# Shaping an antibody against a mycobacterial AraC/XylS-type protein

The target is a Mycobacterium protein with an AraC/XylS-type helix-turn-helix domain, a fold known for binding DNA.

Target sequence: MRDGNVFTDVIAANPGANHSVKSLAAQASLSTRQLTRLFQAELGTTPARYVEMVCIDAARAALDAGRSVADTARLAGFGSPGTLRRVFIAHLGVSPKTYRDRFRTAAR

The binder is an antibody Fv, starting from these chains: VH: QVQLVQSGAEVKKPGASVKVSCKASGYSISKLLIHWVRQAPGQRLEWMGWIGPGGDDTKYSQKFQGRVTITRDTSASTAYMELSSLRSEDTAVYYCAGLSYYSYYYYPRDYWGQGTLVTVSS VL: DIQMTQSPSTLSASVGDRVTITCRASQSIRYYLAWYQQKPGKAPKLLIYDISMLQSGVPSRFSGSGSGTEFTLTISSLQPDDFATYYCQQTYSEYWTFGQGTKVEIK

Structure prediction before any mutation:
């Protein structure tokens, strides 16, 4: 388990599922403090940021495949286009629409 | 090494506009989210707005909406902040700041310009 | 806009003291909370992001904690180099906001 860890597989298999820090800790039989230390030590990030990063990867893949922003939000576990937009901008500095219009064209 | 170098101090009259430049070196400006923050003498930091790495996405603080424009010129590796209809209360040091989101497997890194004093006086 | 309120506005402490600064958001900002340090005449410097993650090169005497709407910056043993103004910032919304700042004065 190098850059991918078991949590990556769990989250990626079900981006729409509840992946709260508490939920992930329970699945691993760890306290939330233990889980956070594990993520910091092994992945260099927090569980909350990590979940969103995996969901953003799923969203980028859906947009690259030509999915609408609305479909992408649902498929990647964001619940709404508004939430997808907020998180996309927070992590990438571009809106999902801008990403789809610019990077889909470049990827052709 | 990433550096942000801002244009020099300016003195303006009320009603004028100012355009402050922020030149990036050591890193592609197209990979930085650029935001602008000002600070009047002895006062708090005020966020003014940001422009995304692609240059198509901007957001401005509601306080400055309608008066501020943030742009960039990738070929010149330079970002700009233009503030119009200047008032004496706009006297402040204006900072550009860059955030690197090159890969979301890396932590954000902040880069700051040295600041540009803009003085608005009659 | 999401309001960020810091407490106290000014704090005087001696070298070696434990210093605690609080920041309250007007609504949940989840983990999108950063702390900046600013010394007179200088640009701000990022200390902590994601509530508790220390930026590279920041001394381990700095720590952050909190969740949702309530956040704390702690300096476990104040040093002369820590004389500065500290700002919290949220980037949860597209409209970023700073707290009003906390000036730490060394007695």
């Amino acid at each position: 388990m190098r850059d991918g860890n078991v949590f990556t597989d769990v989250i990626a298999a079900n981006p729409g599922a509840n992946h709260s820090v508490k939920s992930l800790a329970a699945q691993a039989s760890l306290s939330t403090r233990q889980l956070t230390r594990l993520f910091q030590a092994e992945l260099g990030t927090t569980p909350a940021r990590y979940v969103e990063m995996v969901c953003i990867d799923a969203a980028r893949a859906a947009l690259d495949a030509g999915r609408s922003v609305a479909d992408t939000a649902r498929l990647a576990g964001f619940g709404s286009p508004g939430t997808l937009r907020r998180v996309f901008i927070a992590h990438l500095g571009v809106s999902p629409k801008t990403y789809r219009d610019r990077f889909r064209t470049a990827a052709r | 090494q990433v550096q942000l170098v801002q244009s020099g101090a300016e003195v303006k009259k009320p009603g004028a506009s100012v355009k402050v430049s922020c030149k990036a070196s050591g890193y592609s400006i197209s990979k930085l989210l650029i935001h602008w923050v000002r600070q009047a003498p002895g006062q708090r930091l005020e966020w003014m707005g940001w422009i995304g790495p692609g240059g198509d996405d901007t957001k401005y603080s509601q306080k400055f909406q309608g008066r501020v424009t943030i742009t960039r010129d990738t070929s010149a590796s330079t970002a700009y902040m233009e503030l119009s209809s200047l008032r004496s209360e706009d006297t402040a040091v204006y900072y550009c700041a860059g955030l690197s989101y090159y890969s979301y497997y890396y932590y954000p890194r902040d880069y700051w310009g040295q600041g540009t004093l803009v003085t608005v006086s009659s | 806009d999401i309001q960020m309120t810091q407490s106290p506005s000014t704090l005087s402490a001696s070298v070696g003291d434990r210093v605690t600064i609080t920041c309250r958001a007007s609504q949940s900002i989840r983990y999108y909370l950063a702390w900046y340090q600013q010394k007179p005449g200088k640009a701000p410097k990022l200390l902590i992001y994601d509530i508790s993650m220390l930026q590279s090169g920041v001394p381990s005497r700095f720590s952050g904690s909190g969740s949702g709407t309530e956040f704390t910056l702690t300096i476990s043993s104040l040093q002369p180099d820590d004389f500065a103004t500290y700002y919290c910032q949220q980037t949860y919304s597209e409209y970023w906001t700073f707290g009003q700042g906390t000036k730490v004065e060394i007695k």

The site is mostly helical, spanning roughly Gln40 to Arg60 and Arg85 to Arg102, with loops at Gly44 to Thr46 and Gly93 to Ser95. Antibody residues are marked heavy or light and numbered sequentially along each chain; unmarked residues are the target's.

Every structure and effect here comes from comparing computed predictions, and none is measured. Each trial mutates the best design so far, called the reference.

## Light CDR3 and heavy CDR2

Is binding gained or reduced with light Tyr92Asp and Glu94Asp? It is predicted to be greatly reduced. In the reference, light Tyr92 rests against Arg86 and light Glu94 forms a salt bridge with Arg85. The variant cannot be placed reliably, so two short acids seem a poor substitute for a ring and a longer acid.

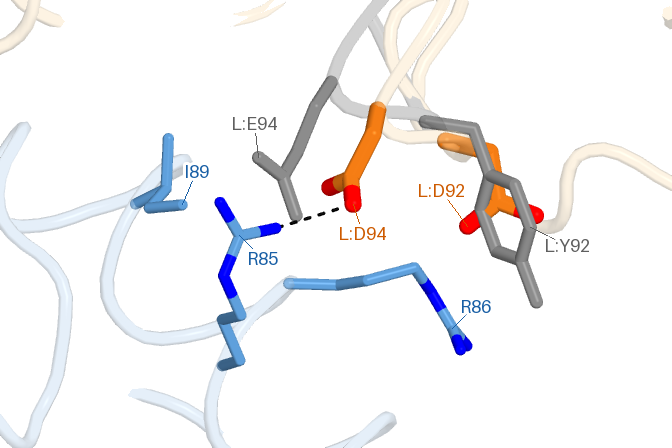
Light Tyr92Asp and Glu94Asp near Arg85 and Arg86, with old side chains gray, new ones orange and target residues blue. In every panel, a dashed line is a polar contact in that particular model; the discussion ignores those that don't recur across predictions.

What is the expected effect of heavy Pro53Tyr with Asp57Val? Binding should diminish sharply. Heavy Pro53 lies against Gly93, while heavy Asp57 hydrogen-bonds to Ser95 and Thr98. Valine's side chain cannot make those bonds, though the tyrosine may also matter, and no dependable complex emerges.

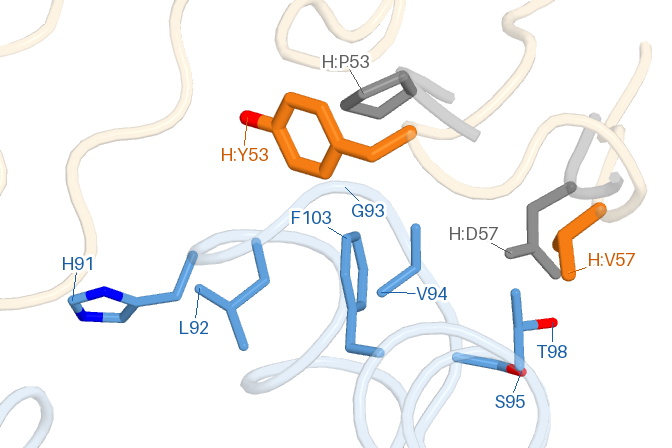
Heavy Pro53Tyr and Asp57Val near Gly93, Ser95 and Thr98.

## Heavy CDR3 and the surrounding loops

Is a variant with heavy Gly55Ser and Tyr104Ser plus light Thr91Gly and Tyr92His worse than the reference? Yes, it is predicted to be far worse. Heavy Tyr104 normally covers Met53 and Leu92 and hydrogen-bonds to the target's Asp57, and light Tyr92 meets Arg86. Heavy Gly55 and light Thr91 have little contact to lose. With the variant's position uncertain, no single cause stands out.

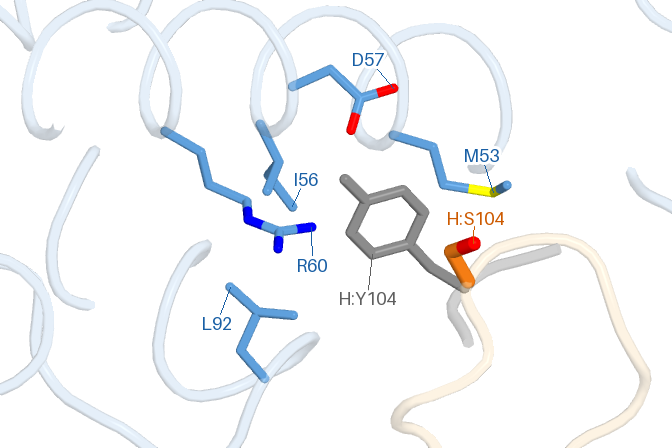
Heavy Tyr104Ser, laid onto the reference pose, near the target's Met53, Asp57 and Leu92.

Does heavy Asp57Phe with light Arg30His, Tyr32Arg and Tyr92Gln bind more or less avidly? Much less avidly, by prediction, and without a settled pose. These mutations replace side chains that bond to Ser95 and Thr98 (heavy Asp57), pair with Glu52 (light Arg30), bond to Glu52 and His91 (light Tyr32) and lean on Arg86 (light Tyr92).

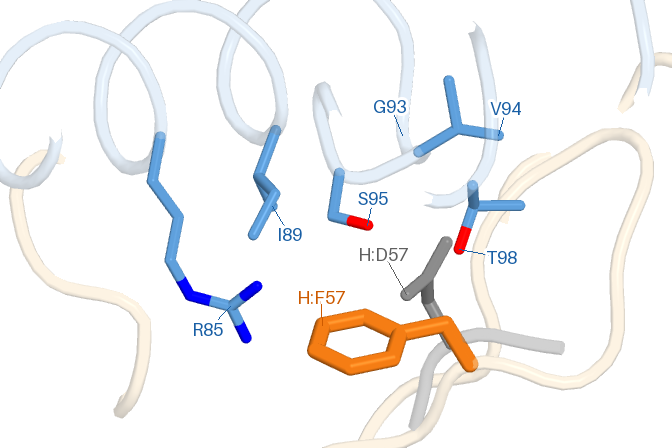
Heavy Asp57Phe, laid onto the reference pose, near Arg85, Ser95 and Thr98.

Do heavy Gly55Asn, Tyr104Gln and Tyr105Ile with light Asp50Gln strengthen or weaken binding? The model weakens it severely and finds no trustworthy arrangement. Heavy Gly55 only grazes Arg102, but both tyrosines lie on Met53, and neutral glutamine cannot keep light Asp50's salt bridge to Arg49.

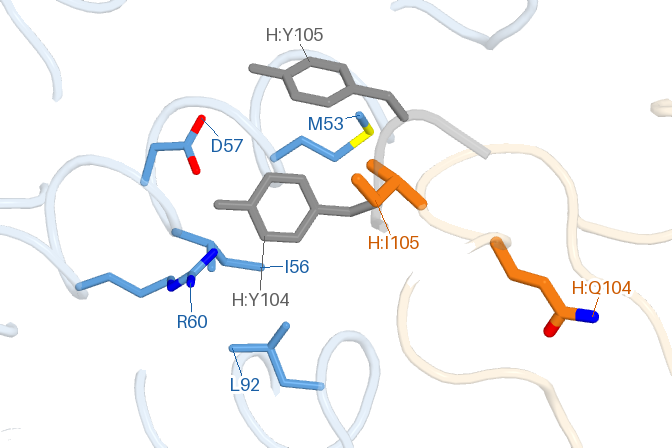
Heavy Tyr104Gln and Tyr105Ile, laid onto the reference pose, near Met53 and Leu92.

What should we expect from heavy Tyr107Phe with light Tyr92Val? A large predicted loss, with no reliable pose. Heavy Tyr107 merely brushes Gly44, so suspicion falls on removing the light-chain ring from Arg86, though neither mutation is tested alone.

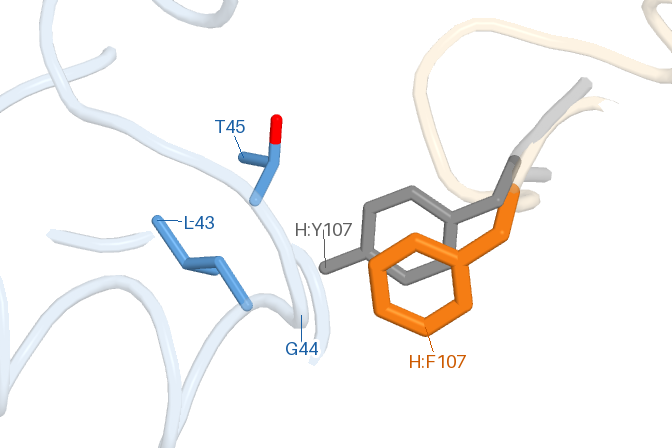
Heavy Tyr107Phe, laid onto the reference pose, near Leu43, Gly44 and Thr45.

Is heavy Tyr101Phe worse at binding than the reference? No, it is predicted to be about equivalent, and the reference stays. The tyrosine sits against His91; phenylalanine keeps that contact and reaches Leu92 as the pose shifts. The hydroxyl appears dispensable.

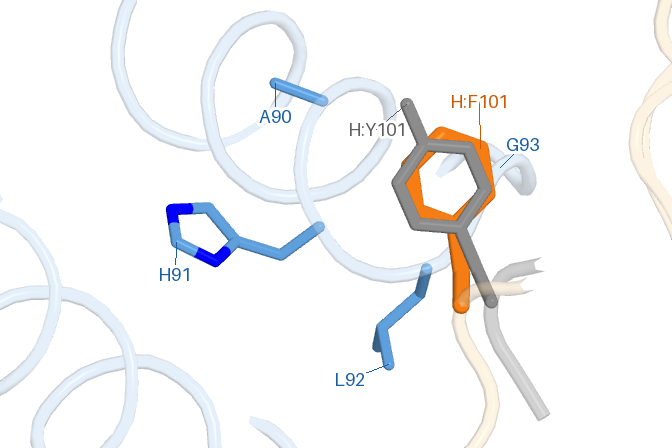
Heavy Tyr101Phe beside His91 and Leu92.

## Heavy CDR2 and light CDR1

Does heavy Gly52Gln bind less or more avidly? More avidly in the model, and it becomes the reference. Glycine hardly reaches Gly93, whereas glutamine lies along Val94 and hydrogen-bonds to Thr98, apparently filling unused space with a well-placed amide. Heavy Leu33 also gains contact with Gly93 and heavy Tyr101 with Leu92, while light Asp50 loses its packing against Arg49.

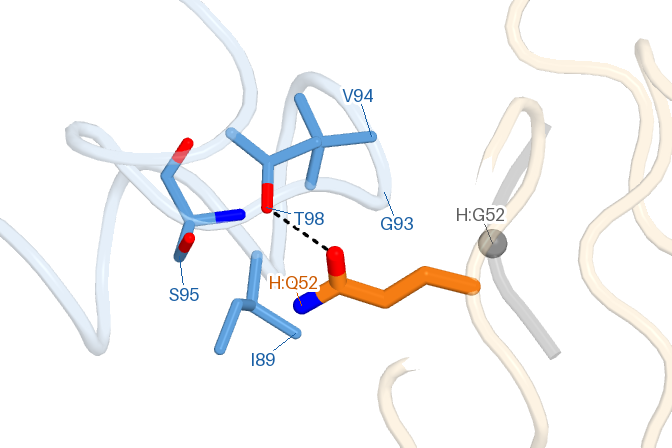
Heavy Gly52Gln near Gly93, Val94 and Thr98.

Is binding gained or reduced with heavy Tyr107Phe and light Tyr32His? The prediction is a steep reduction, with no credible complex. Heavy Tyr107 is still peripheral, but light Tyr32 hydrogen-bonds to Glu52 and His91 and rests on Ala90. The shorter histidine may fail to span these partners, though the heavy mutation cannot be excluded.

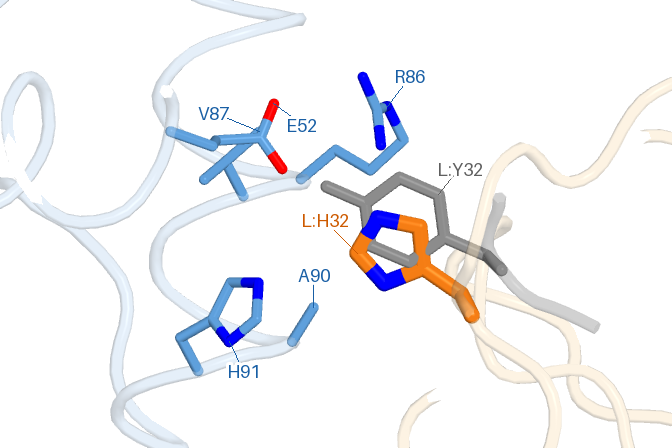
Light Tyr32His near Glu52, Ala90 and His91.

In short, what does heavy Lys59Glu do to binding? It is expected to diminish it greatly. The lysine sits near the like-charged Arg85, so an acid might seem attractive, yet the variant has no dependable pose. The contacts do not explain this.

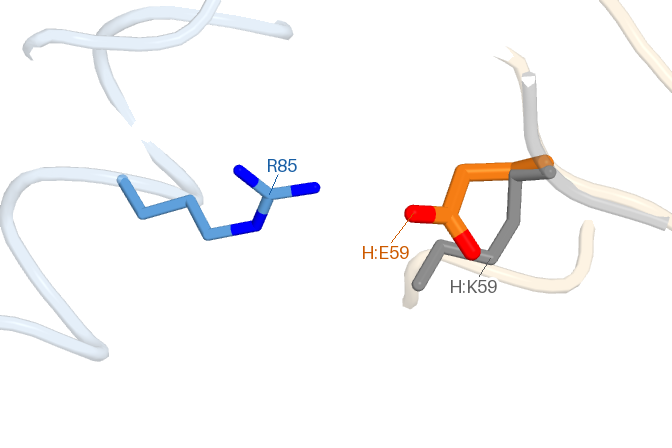
Heavy Lys59Glu, laid onto the reference pose, near Arg85.

Is the variant with heavy Pro53Ile and Gly54Phe a worse binder? No, it is predicted to be better, and both mutations carry forward. Heavy Ile53 keeps proline's contacts with Gly93 and Val94 and adds a backbone hydrogen bond to Gly93, plausibly through the amide hydrogen that proline lacks. Heavy Phe54 trades glycine's backbone bond to Arg102 for packing against Arg102 and Phe103. Either could be responsible.

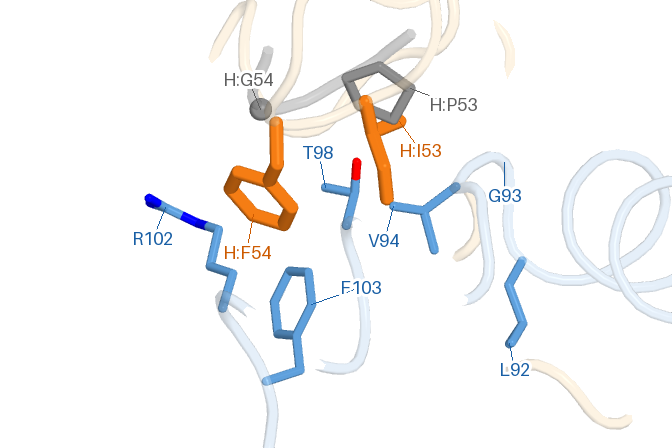
Heavy Pro53Ile and Gly54Phe near Gly93, Val94, Arg102 and Phe103.

## Heavy CDR3 and its flanks

Does heavy Phe54Tyr, Tyr101Thr and Tyr105Phe with light Ser93Tyr bind less or more avidly? Less avidly, the model suggests. Heavy Tyr54 keeps Arg102 but loses Phe103, and heavy Thr101 keeps Leu92 but loses His91 and Gly93. Heavy Phe105 moves from Met53 to Leu43 and Tyr50, while light Tyr93 settles against Arg86. The gains seem not to repay the losses.

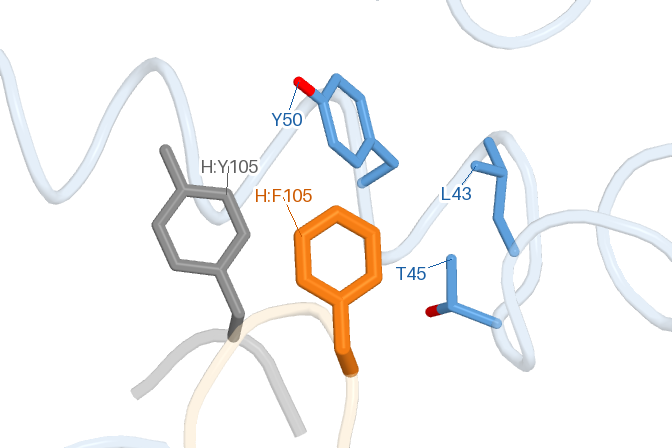
Heavy Tyr105Phe near Leu43, Thr45 and Tyr50, with the old binder laid onto the new pose.

Is binding gained or reduced with heavy Leu33Met, Lys59Arg and Tyr104Pro plus light Ser52Ile? Gained, by prediction, making this the new reference. Heavy Met33 stays on Gly93, heavy Arg59 stays near Arg85, and light Ile52 lies against Gln40 and Thr46, where serine barely reached Gln40.

Surprisingly, heavy Pro104 gives up the tyrosine's packing and its hydrogen bonds to the target's Asp57 and Arg60. Heavy Tyr106 now covers that patch, and heavy Tyr105 gains contacts with Thr45 and Arg49. Proline may reshape the loop, but no mutation can take sole credit.

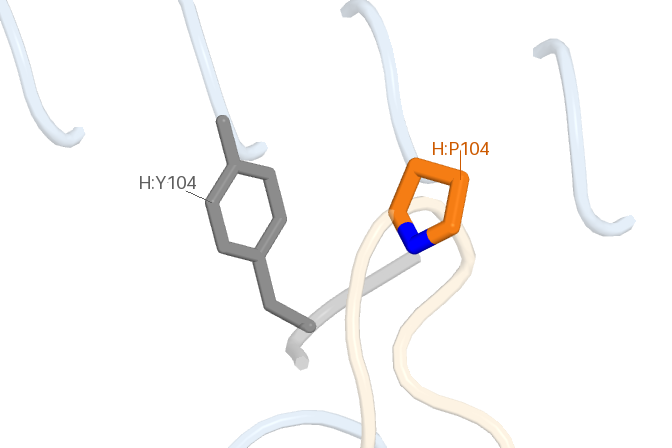
Heavy Tyr104Pro, with the old binder laid onto the new pose and no target residue close enough to draw.

What is the expected effect of heavy Arg59Ile with light Tyr31Trp? Markedly diminished binding. Tryptophan still touches Ala48, Arg49 and Glu52, but loses light Tyr31's hydrogen bonds to Glu52 and His91, and heavy Tyr105 loses several contacts. Isoleucine removes the positive charge near Arg85, as glutamate did earlier, so either mutation could be at fault.

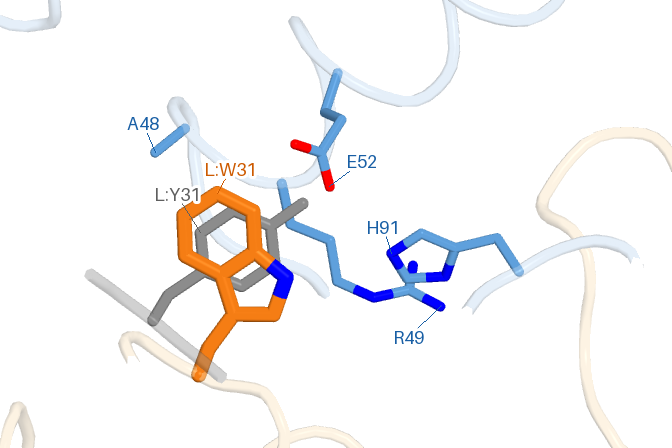
Light Tyr31Trp near Ala48, Arg49, Glu52 and His91.

## Around Arg102, Glu52 and Leu43

Is heavy Phe54Leu worse than the reference? No, the two are modelled as roughly equivalent, and phenylalanine stays. Leucine only skims Arg102, where the ring lay against it, and heavy CDR3 exchanges some contacts. An aromatic side chain seems optional here.

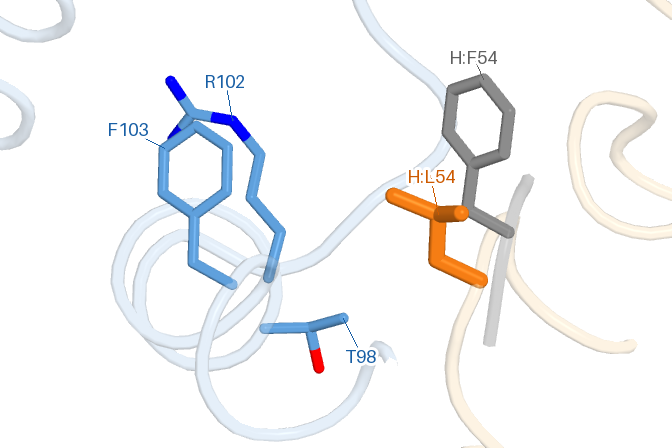
Heavy Phe54Leu near Thr98, Arg102 and Phe103.

Does heavy Phe54Arg, Asp57Ser and Tyr105His with light Tyr92Leu bind less or more avidly? The prediction is far less avidly. Heavy Arg54 brings positive charge beside Arg102, and heavy Ser57 reduces what is now a salt bridge with Arg85 to a hydrogen bond. Heavy His105 and light Leu92 retain only glancing contact with Leu43 and Arg86, respectively. Any of these could contribute.

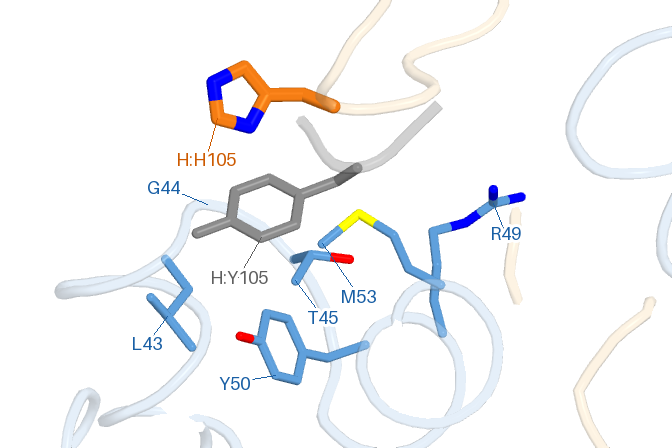
Heavy Tyr105His near Leu43, Thr45, Arg49 and Tyr50.

Is binding gained or reduced with light Tyr32Gln? Reduced, according to the model. The tyrosine bonds to Glu52 and lies against Ala90 and His91; glutamine abandons these for a hydrogen bond to Arg86. Together with the arginine and histidine variants, this suggests that the position needs both ring and hydroxyl.

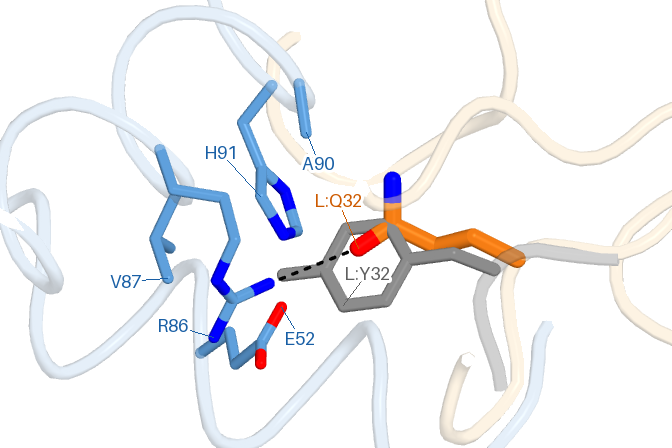
Light Tyr32Gln near Glu52, Arg86, Ala90 and His91.

What is heavy Tyr105Lys expected to do to binding? Essentially nothing, so tyrosine stays. Lysine loses the contacts with Arg49 and Tyr50 but keeps the hydrogen bond to Leu43's backbone and still lies along Leu43, Thr45 and Met53. A long side chain with a donor at its tip appears sufficient.

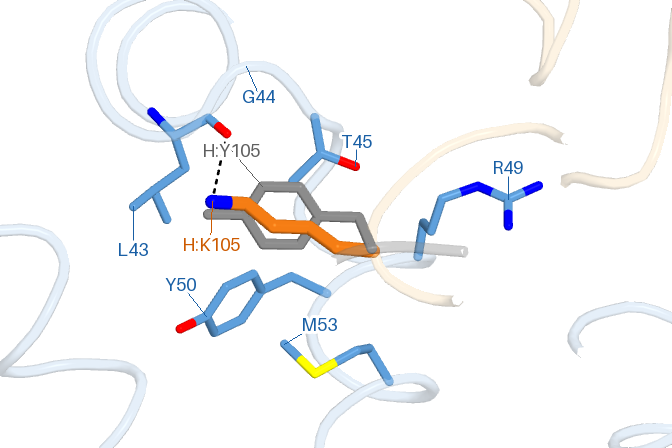
Heavy Tyr105Lys near Leu43, Thr45 and Met53.

## The whole interface

The best design carries heavy Leu33Met, Gly52Gln, Pro53Ile, Gly54Phe, Lys59Arg and Tyr104Pro with light Ser52Ile. It is predicted to bind far better than the start, with a confidently modelled interface.

Its sequences are: VH: QVQLVQSGAEVKKPGASVKVSCKASGYSISKLMIHWVRQAPGQRLEWMGWIQIFGDDTRYSQKFQGRVTITRDTSASTAYMELSSLRSEDTAVYYCAGLSYYSPYYYPRDYWGQGTLVTVSS VL: DIQMTQSPSTLSASVGDRVTITCRASQSIRYYLAWYQQKPGKAPKLLIYDIIMLQSGVPSRFSGSGSGTEFTLTISSLQPDDFATYYCQQTYSEYWTFGQGTKVEIK

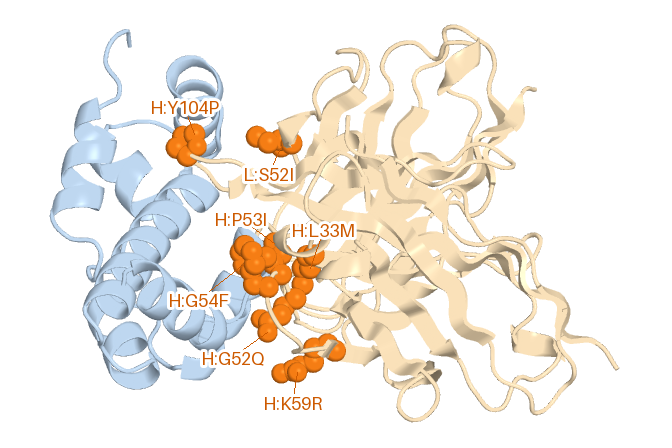
The final complex, with the target pale blue, the binder pale orange and side chains that differ from the start as orange spheres.

The predictions favor tyrosines at light 31 and 32, around Glu52 and His91, and a close fit to the Gly93 to Thr98 stretch. There, glutamine at heavy 52 is the one gain isolated by itself, and heavy Ile53 adds a backbone bond. Heavy 54 accepts phenylalanine or leucine, heavy 101 tyrosine or phenylalanine, and heavy 105 tyrosine or lysine. With proline at heavy 104, heavy Tyr106 covers the patch around Met53 and Leu92.

On less direct evidence, the predictions also favor acids at heavy 57 and light 94 facing Arg85, an acid at light 50 facing Arg49, tyrosine at light 92 against Arg86, and isoleucine at light 52. They argue against replacing light Tyr32, removing the positive charge at heavy 59 despite its arginine neighbor, or disturbing several hydrogen bonds and salt bridges at once.